# Antibody mutations against a MIP18 family-like protein

The target is a MIP18 family-like domain-containing protein, or possibly one domain of it, from unclassified Candidatus Omnitrophota.

Target sequence: MGTQLTREDVIAVAKQCFDPEIPVNIWDLGLIYDIDIPSGSDDVHIKMSLTSKACPAAQQIPEMLRSKLKVSGKTREIKIDLVFDPVWTPERISAEGKKKLGLLEE

Starting antibody Fv, numbered sequentially along each chain: VH: QVQLQQSGAELVKPGASVKISCKASGYSFDYSQMNWVKQRPGKGLEWIGQIRVLFDNVNYNGKFKGKATLTADKSSSTAYMQFSSLTSEDSAVYFCARSPLKKPSGDIYWGQGTTLTVSS VL: DIQMTQTTSSLSASLGDRVSISCRASQDIKKYLNWYQQKPDGTVKLLIHYASNLRSGVPSRFSGSGFGTDYSLTITNLEQEDIATYFCQQDKSRRWTFGAGTKLEIK

This is the structural model for those sequences.
């Protein structure tokens, strides 16, 4: 049993996980819809989406996130709900993500 | 498996408009860039512009800004280049070329080319 | 714009020869340099990306090298099918630029 995983810890790990086709991490891509860490719990509930249901490589992203969170040593159970409502759209991409994609004037 | 099928040759008069298509298959059309390149006989290759399909975001070579209009139709996986106010200087072969959003990559593919002849 | 220079416009060589084609960029392009072959029928194919990475299906007698501003394409054991024009192209920037091309002919 380690110190409790924080929302900031989950975000930091998500920033190390990348989409197979878009050169942006999954946090800046807006794929993380919700992070729920019940008070006093070692459990983490994550609701996330993918850029496409149909891309087999993208379907590996939830397990990549789970694995990286477990390496942190701070949690006992990670529940990841993969959802497609609302459908992911490019509007969910953060300002930093848009900058990396060259969609903002510098 | 990746194929870029361009529309057929065009013979048009000066001052007309033309729209060249490039139908894509075998890859994630939405998560890619479509480039357009001009080649006049005996000349090198000249980049016209690029559309990032997902964002409907276009970057033009300044030389072609106002002359060419790049669009894409996600539902048909087809990119388009429209020329206006054609002159004899626009007679050339035009290529579409797909590139991925991530670099570096060897996943760059070219269409077969579309010959445009502007004849007075 | 990043200018790409191929100073040799045409090359004449014999079957079995080794040839090299040079390409210079006006600024450091950090190996974001591609080589293309255009056959006489107009077909354009990528040979090499990222200066030295051979594309799948391209014969190993093609190779690329270079860094910074200076790059080269080498063809060994020249074959009849290698009659083509060879273009370098940078994709360091979103705006592609091409060398003027080098036409390879067999004596």
């Amino acid at each position: 049993m380690g110190t409790q995983l924080t929302r900031e810890d989950v975000i930091a790990v998500a920033k190390q996980c990348f989409d197979p086709e878009i050169p942006v991490n999954i946090w800046d891509l807006g794929l993380i819809y919700d992070i729920d860490i019940p008070s006093g719990s070692d459990d983490v509930h994550i609701k996330m989406s993918l850029t496409s249901k149909a891309c087999p490589a993208a379907q590996q992203i939830p397990e990549m996130l789970r694995s990286k969170l477990k390496v942190s040593g701070k949690t006992r159970e990670i529940k990841i709900d993969l959802v497609f409502d609302p459908v992911w759209t490019p509007e969910r991409i953060s300002a930093e993500g848009k900058k990396k994609l060259g969609l903002l004037e510098e | 498996q990746v194929q870029l099928q361009q529309s057929g040759a065009e013979l048009v008069k000066p001052g007309a408009s033309v729209k060249i298509s490039c139908k894509a298959s075998g890859y994630s059309f939405d998560y890619s860039q479509m480039n357009w390149v001009k080649q006049r006989p005996g000349k090198g290759l000249e980049w016209i512009g690029q559309i990032r399909v997902l964002f409907d975001n276009v970057n033009y070579n300044g030389k072609f800004k106002g002359k060419a209009t790049l669009t894409a139709d996600k539902s048909s996986s087809t990119a388009y280049m429209q020329f206006s106010s054609l002159t004899s200087e626009d007679s050339a072969v035009y290529f579409c070329a797909r590139s991925p959003l991530k670099k570096p990559s060897g996943d760059i593919y070219w269409g077969q080319g579309t010959t445009l002849t502007v004849s007075s | 714009d990043i200018q790409m220079t191929q100073t040799t416009s045409s090359l004449s060589a014999s079957l079995g020869d080794r040839v090299s084609i040079s390409c210079r960029a006006s600024q450091d392009i950090k190996k974001y340099l591609n080589w293309y072959q255009q056959k006489p029928d107009g077909t354009v194919k990528l040979l090499i990306h990222y200066a030295s990475n051979l594309r799948s299906g391209v014969p190993s007698r093609f190779s690329g090298s270079g860094f910074g501003t200076d790059y080269s394409l080498t063809i060994t054991n020249l074959e009849q099918e290698d009659i083509a024009t060879y273009f370098c192209q940078q994709d360091k920037s979103r705006r592609w630029t091409f060398g003027a091309g080098t036409k390879l002919e067999i004596k």

Every structure and effect described here comes from computation, and none has been measured.

## The heavy-chain loops

The first design combines heavy-chain R52L, V53P and K102R. For this variant, predicted binding to the target probably deteriorates. In the starting antibody, which is the baseline, R52 in CDR-H2 hydrogen-bonds to the backbone of target L101, while V53 has no steady contact. K102 in CDR-H3 hydrogen-bonds to the backbone of target D19 and lies against E21, I22 and P23. Leucine cannot make arginine's bond, but the variant has no reliable placement on the target, so the cause stays open.

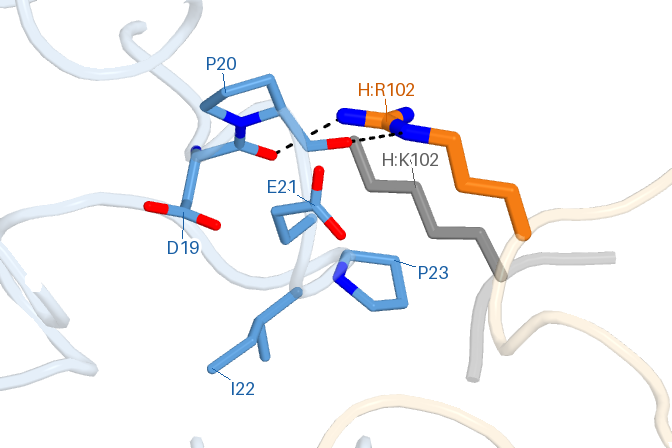
Heavy-chain K102R beside target D19, P20, E21, I22 and P23, with the old side chain gray, the new one orange and target residues blue. Only one of the repeated predictions is pictured each time, with dashes for its possible hydrogen bonds; the text counts only contacts that most of the models share.

The heavy-chain F55Y change, in CDR-H2, is predicted to hurt binding, and the baseline stands. F55 rests on target P90, I93, L101 and L103, an entirely nonpolar group. With tyrosine, the modelled complex becomes uncertain. Only a hydroxyl has been added, which suggests that this patch has little room or no partner for a polar group.

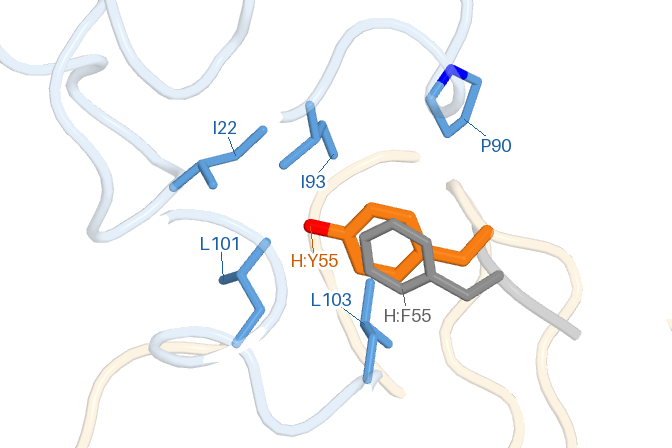
Heavy-chain F55Y with target I22, P90, I93, L101 and L103.

If heavy-chain Y31R, L54F and L101T are made, the antibody is expected to bind worse. In the baseline, Y31 in CDR-H1 leans on target E21 and I22, L54 in CDR-H2 meets target W88, and heavy-chain L101 in CDR-H3 only grazes target E21, I22 and P23. Arginine might seem a natural partner for the glutamate, but no dependable binding mode emerges to show this. All three mutations are dropped.

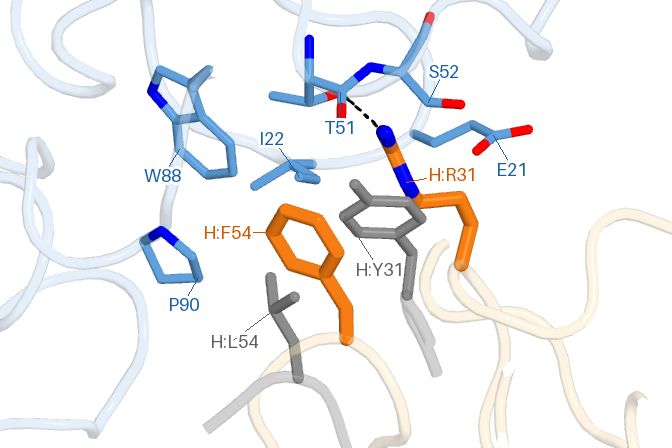
Heavy-chain Y31R and L54F with target E21, I22, T51, S52, W88 and P90.

## CDR-H1 and the loops around it

For the heavy-chain S28G variant, predicted binding probably stays about the same. Neither serine nor glycine at this CDR-H1 position keeps steady contact with the target, so removing the side chain appears to cost little and add little. The baseline keeps S28.

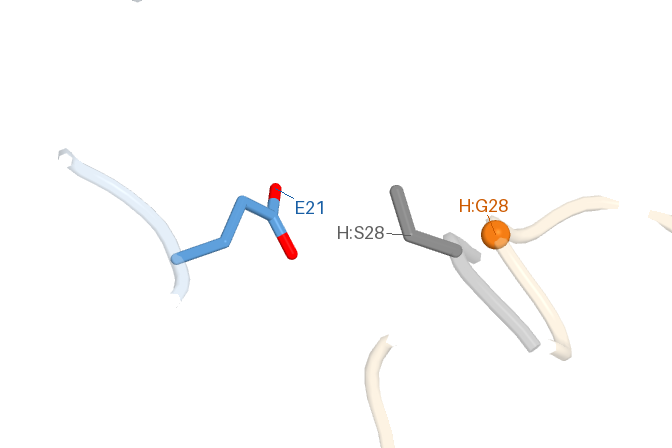
Heavy-chain S28G with target E21.

The heavy-chain L101N change is predicted to help binding, and this design becomes the baseline. Leucine brushes target E21, I22 and P23, whereas the polar asparagine brushes only E21. Elsewhere, heavy-chain L54 and F55 both gain contact with target I22, and F55 loses target P90. Since asparagine itself contributes so little contact, the benefit may come from a shift in how the neighbouring loops sit.

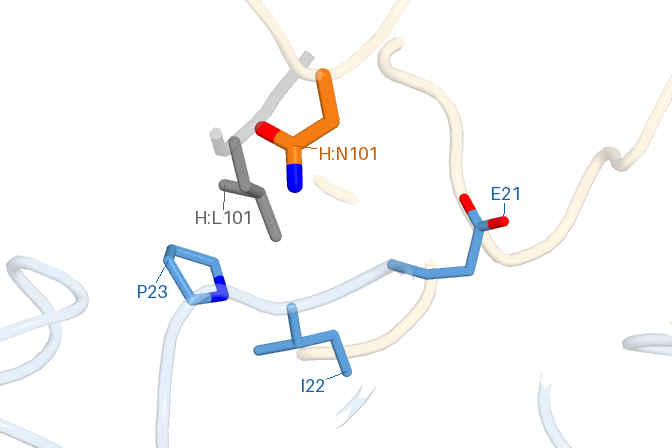
Heavy-chain L101N with target E21, I22 and P23.

If heavy-chain Y31H is made, the antibody is expected to bind about equally well. In this baseline, Y31 contacts target E21, I22, S52 and C55 and hydrogen-bonds to T51. The smaller histidine ring keeps that bond and sits against target E21, T51 and S52, while heavy-chain K102 gains a bond to the backbone of target P20. One polar ring seems able to stand in for the other here, and Y31 stays.

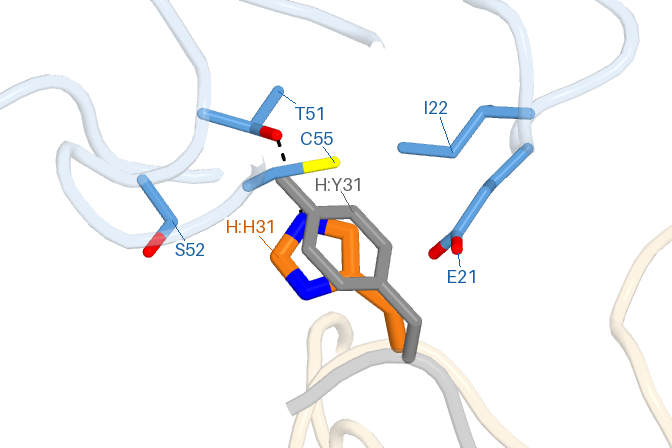
Heavy-chain Y31H with target E21, I22, T51, S52 and C55.

For the heavy-chain Y31V, R52K and F55M variant, predicted binding probably deteriorates sharply, so it is set aside. Valine cannot reproduce the bond from Y31 to target T51. Lysine keeps the charge of R52 but has less reach, and methionine replaces the flat ring that covers target I22, I93, L101 and L103. Any of these could matter, but the variant's position is too uncertain to tell.

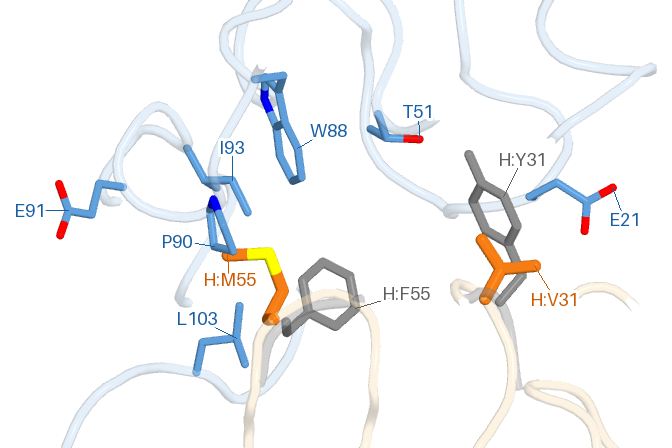
Heavy-chain F55M and Y31V, laid onto the earlier design's pose, with target E21, T51, W88, P90, I93 and L103.

## The edges and centre of the interface

Together, heavy-chain S28F and N57F and light-chain R94K are predicted to help binding, and all three enter the baseline. F28 reaches target C55, where serine had no steady partner. In CDR-H2, F57 keeps asparagine's contact with target L103 and adds L104. In CDR-L3, K94 forms a salt bridge with target E106 that arginine did not, while heavy-chain Y31 loses target I22. Both the added nonpolar contact and the charge pair are plausible contributors, and their shares cannot be separated.

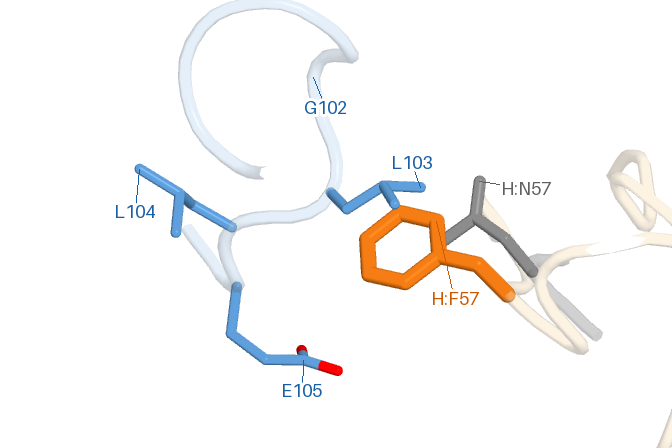
Heavy-chain N57F with target G102, L103, L104 and E105.

If heavy-chain Y31H is made on this new baseline, the antibody is expected to bind worse, so tyrosine remains. Histidine hydrogen-bonds to target E21 as well as T51, and it trades tyrosine's contact with target S52 for I22. Heavy-chain K102 again bonds to the backbone of target P20. These contacts do not explain the decline, but the comparison shows that a mutation's effect can depend on the rest of the antibody.

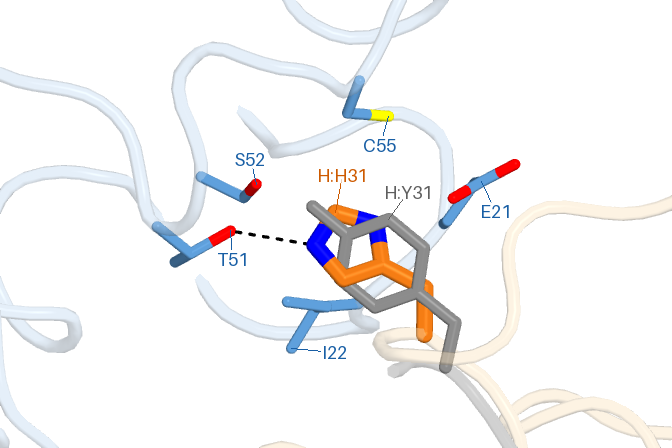
Heavy-chain Y31H with target E21, I22, T51, S52 and C55.

For the heavy-chain D30L, R52F and F57Y variant, predicted binding probably falls steeply, and the baseline holds. Position 30 in CDR-H1 only skims target S52 with either side chain. F52 lies against target L103 but cannot make arginine's bond to the backbone of target L101. Y57 adds a bond to the backbone of target L103 and loses L104. Heavy-chain F55 and K102 pick up target P90 and P23, respectively, yet the gains apparently fail to offset the losses.

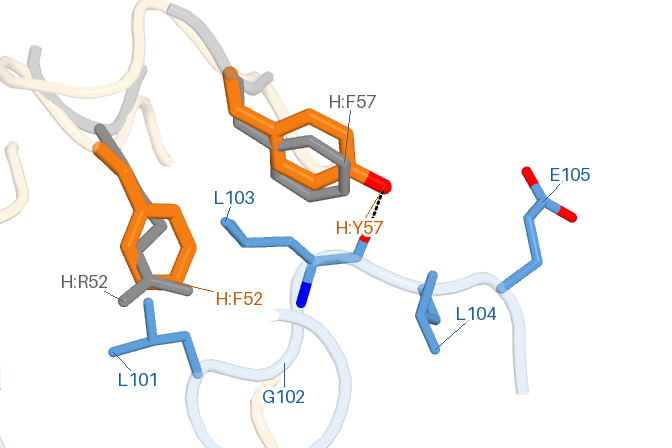
Heavy-chain F57Y and R52F with target L101, G102, L103, L104 and E105.

The combined heavy-chain F28D, R52M and F55V change is predicted to hurt binding badly and is discarded. It puts a charge where F28 meets target C55, removes the group that bonds to the backbone of target L101, and shrinks the side chain covering target I93 and its neighbours. No trustworthy complex is obtained, so these remain candidate explanations.

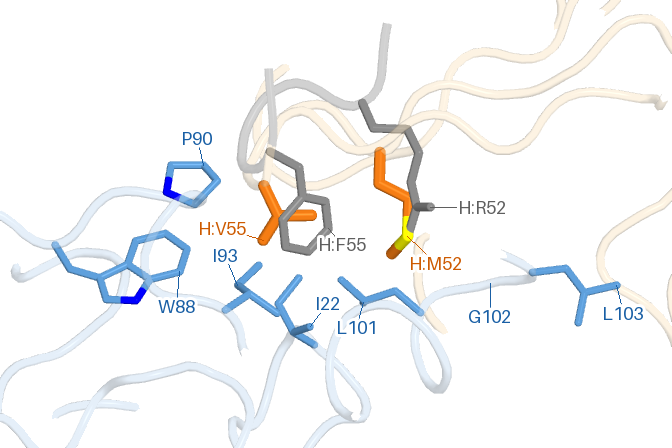
Heavy-chain F55V and R52M with target I22, W88, P90, I93, L101, G102 and L103.

If heavy-chain V53P and N101L and light-chain R95T are made, the antibody is expected to bind worse, and none is kept. Heavy-chain position 53 and light-chain position 95, in CDR-L3, have no steady target contact before or after. The restored leucine again grazes target E21, I22 and P23. Heavy-chain R52 gains a bond to the backbone of target G102, and K102 gains target P20 and E21. The contacts offer no clear cause, although proline could strain CDR-H2 without touching the target.

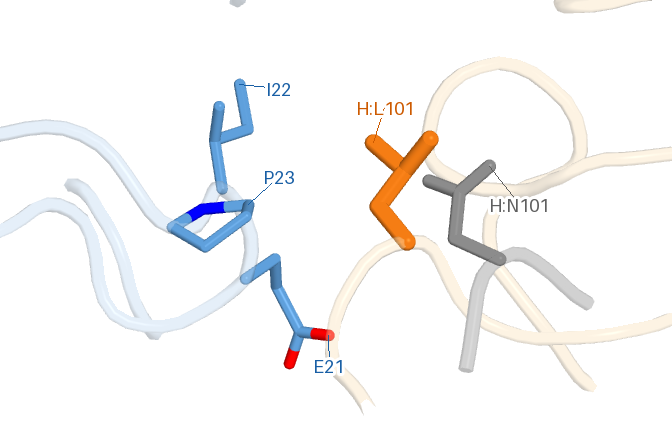
Heavy-chain N101L with target E21, I22 and P23.

## The target backbone at L101

For the heavy-chain R52L variant, predicted binding probably deteriorates, leaving the baseline in place. Leucine makes only glancing contact with target L101 and L103, and the backbone hydrogen bond is gone. Heavy-chain Y31 and K102 gain bonds to the backbone of target S52 and P20, respectively, and F55 regains target P90. As the sole mutation, R52L points to a role for arginine that these gains do not replace.

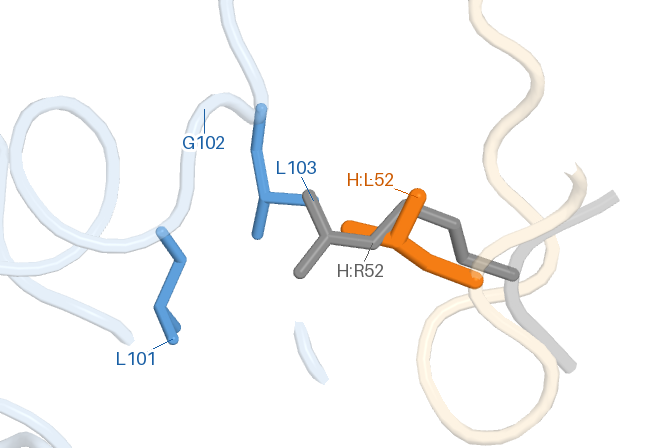
Heavy-chain R52L with target L101, G102 and L103.

The heavy-chain R52M change is also predicted to hurt binding, so R52 stays. Methionine is long and flexible enough to settle against target L103, but it has no hydrogen-bond donor to offer the backbone of target L101. Heavy-chain F55 gains target P90, and K102 gains target P20 and E21. Taken with leucine, this suggests that arginine's polar, charged tip matters more than nonpolar bulk.

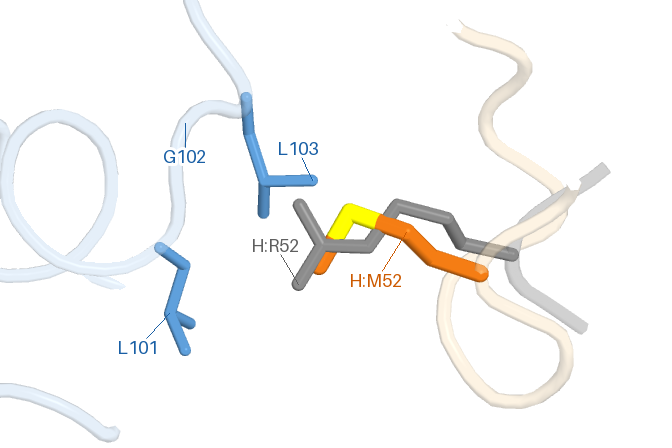
Heavy-chain R52M with target L101, G102 and L103.

## Around target T51, W88 and L103

If heavy-chain Y31H, L54V and N101L are made, the antibody is expected to bind far better, and this design becomes the baseline. H31 hydrogen-bonds to target E21 and T51 and lies against I22, giving up tyrosine's contacts with S52 and C55. The shorter V54 keeps target T51 and W88 but releases I22, and heavy-chain L101 again skims target E21, I22 and P23. Heavy-chain F55 now reaches target W88, while K102 gains target E21 and the backbone bond to P20.

Neither Y31H nor N101L has featured in a predicted gain before. Valine may make room for the neighbouring rings to fit more closely, but L54V is not tested alone, so the credit belongs to the combination.

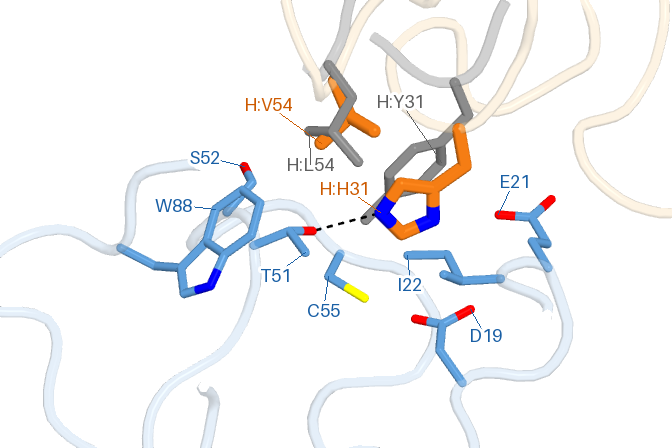
Heavy-chain Y31H and L54V with target D19, E21, I22, T51, S52, C55 and W88.

For the heavy-chain V54P, F57M and L101R variant, predicted binding probably deteriorates greatly, and the baseline is retained. Proline constrains the loop where valine meets target T51 and W88. Methionine removes the ring lying on target L103, and arginine brings a long, charged side chain close to target E21, I22 and P23. With no convincing placement of the antibody, the responsible mutation is unknown.

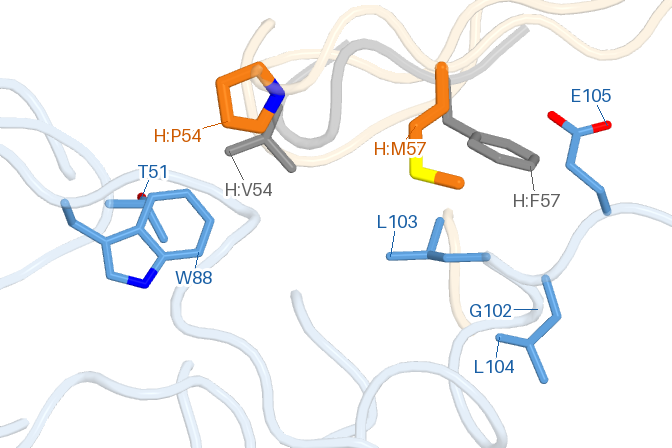
Heavy-chain F57M and V54P, laid onto the earlier design's pose, with target T51, W88, G102, L103, L104 and E105.

The combined heavy-chain F28M, D30E and F57I change is predicted to hurt binding severely and is not adopted. M28 touches target A54, C55 and P56 just as phenylalanine does, and I57 still meets target L103. The longer E30 even turns a faint contact with target S52 into a hydrogen bond. The contacts therefore do not account for the result. One possibility is that flat, rigid rings fit these surfaces better than aliphatic chains touching the same residues.

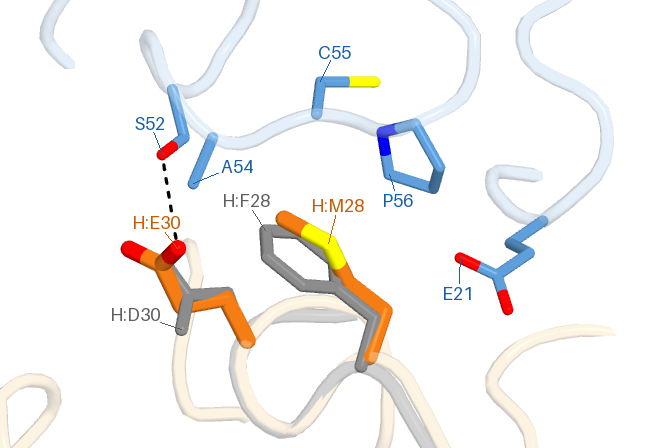
Heavy-chain F28M and D30E with target E21, S52, A54, C55 and P56.

## What the target wants from a binder

The best design overall is the baseline formed by heavy-chain Y31H, L54V and N101L. Relative to the start, it carries heavy-chain S28F, Y31H, L54V and N57F and light-chain R94K, with heavy-chain position 101 back at leucine. Its interface is modelled with confidence, and its predicted binding is far better than the starting antibody's.

Its sequence: VH: QVQLQQSGAELVKPGASVKISCKASGYFFDHSQMNWVKQRPGKGLEWIGQIRVVFDFVNYNGKFKGKATLTADKSSSTAYMQFSSLTSEDSAVYFCARSPLKKPSGDIYWGQGTTLTVSS VL: DIQMTQTTSSLSASLGDRVSISCRASQDIKKYLNWYQQKPDGTVKLLIHYASNLRSGVPSRFSGSGFGTDYSLTITNLEQEDIATYFCQQDKSKRWTFGAGTKLEIK

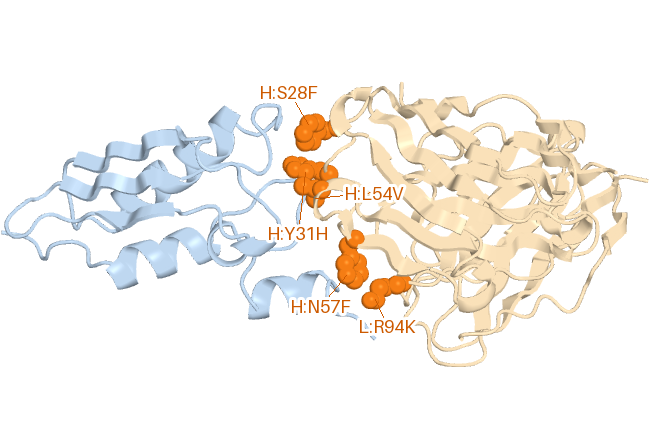
The whole final complex, with the target pale blue, the antibody pale orange and side chains that differ from the start as orange spheres.

The predictions favor an interface carried by the heavy chain. Single mutations most clearly support two CDR-H2 residues: R52, which hydrogen-bonds to the backbone of target L101, and F55, whose nonpolar ring covers target W88, I93, L101 and L103.

Around these, the predictions favor phenylalanine at heavy-chain 28 against target A54, C55 and P56, and at heavy-chain 57 against target L103, though the evidence comes from combined mutations. Heavy-chain 31 suits a polar ring that can bond to target T51. Histidine comes out ahead only alongside heavy-chain L101 and the small, nonpolar V54, which meets target T51 and W88. Heavy-chain K102 bonds to the backbone of target P20 and lies along E21, I22 and P23, but it is never varied alone. Light-chain K94 has less support, since its salt bridge is not among the final contacts.

The predictions argue against nonpolar replacements for heavy-chain R52 and against a hydroxyl on F55. More tentatively, they disfavor proline at heavy-chain 53 or 54 and removing the rings at 28, 31, 55 and 57. An extra hydrogen bond is a poor guide by itself, so each mutation is best judged in the design that will carry it.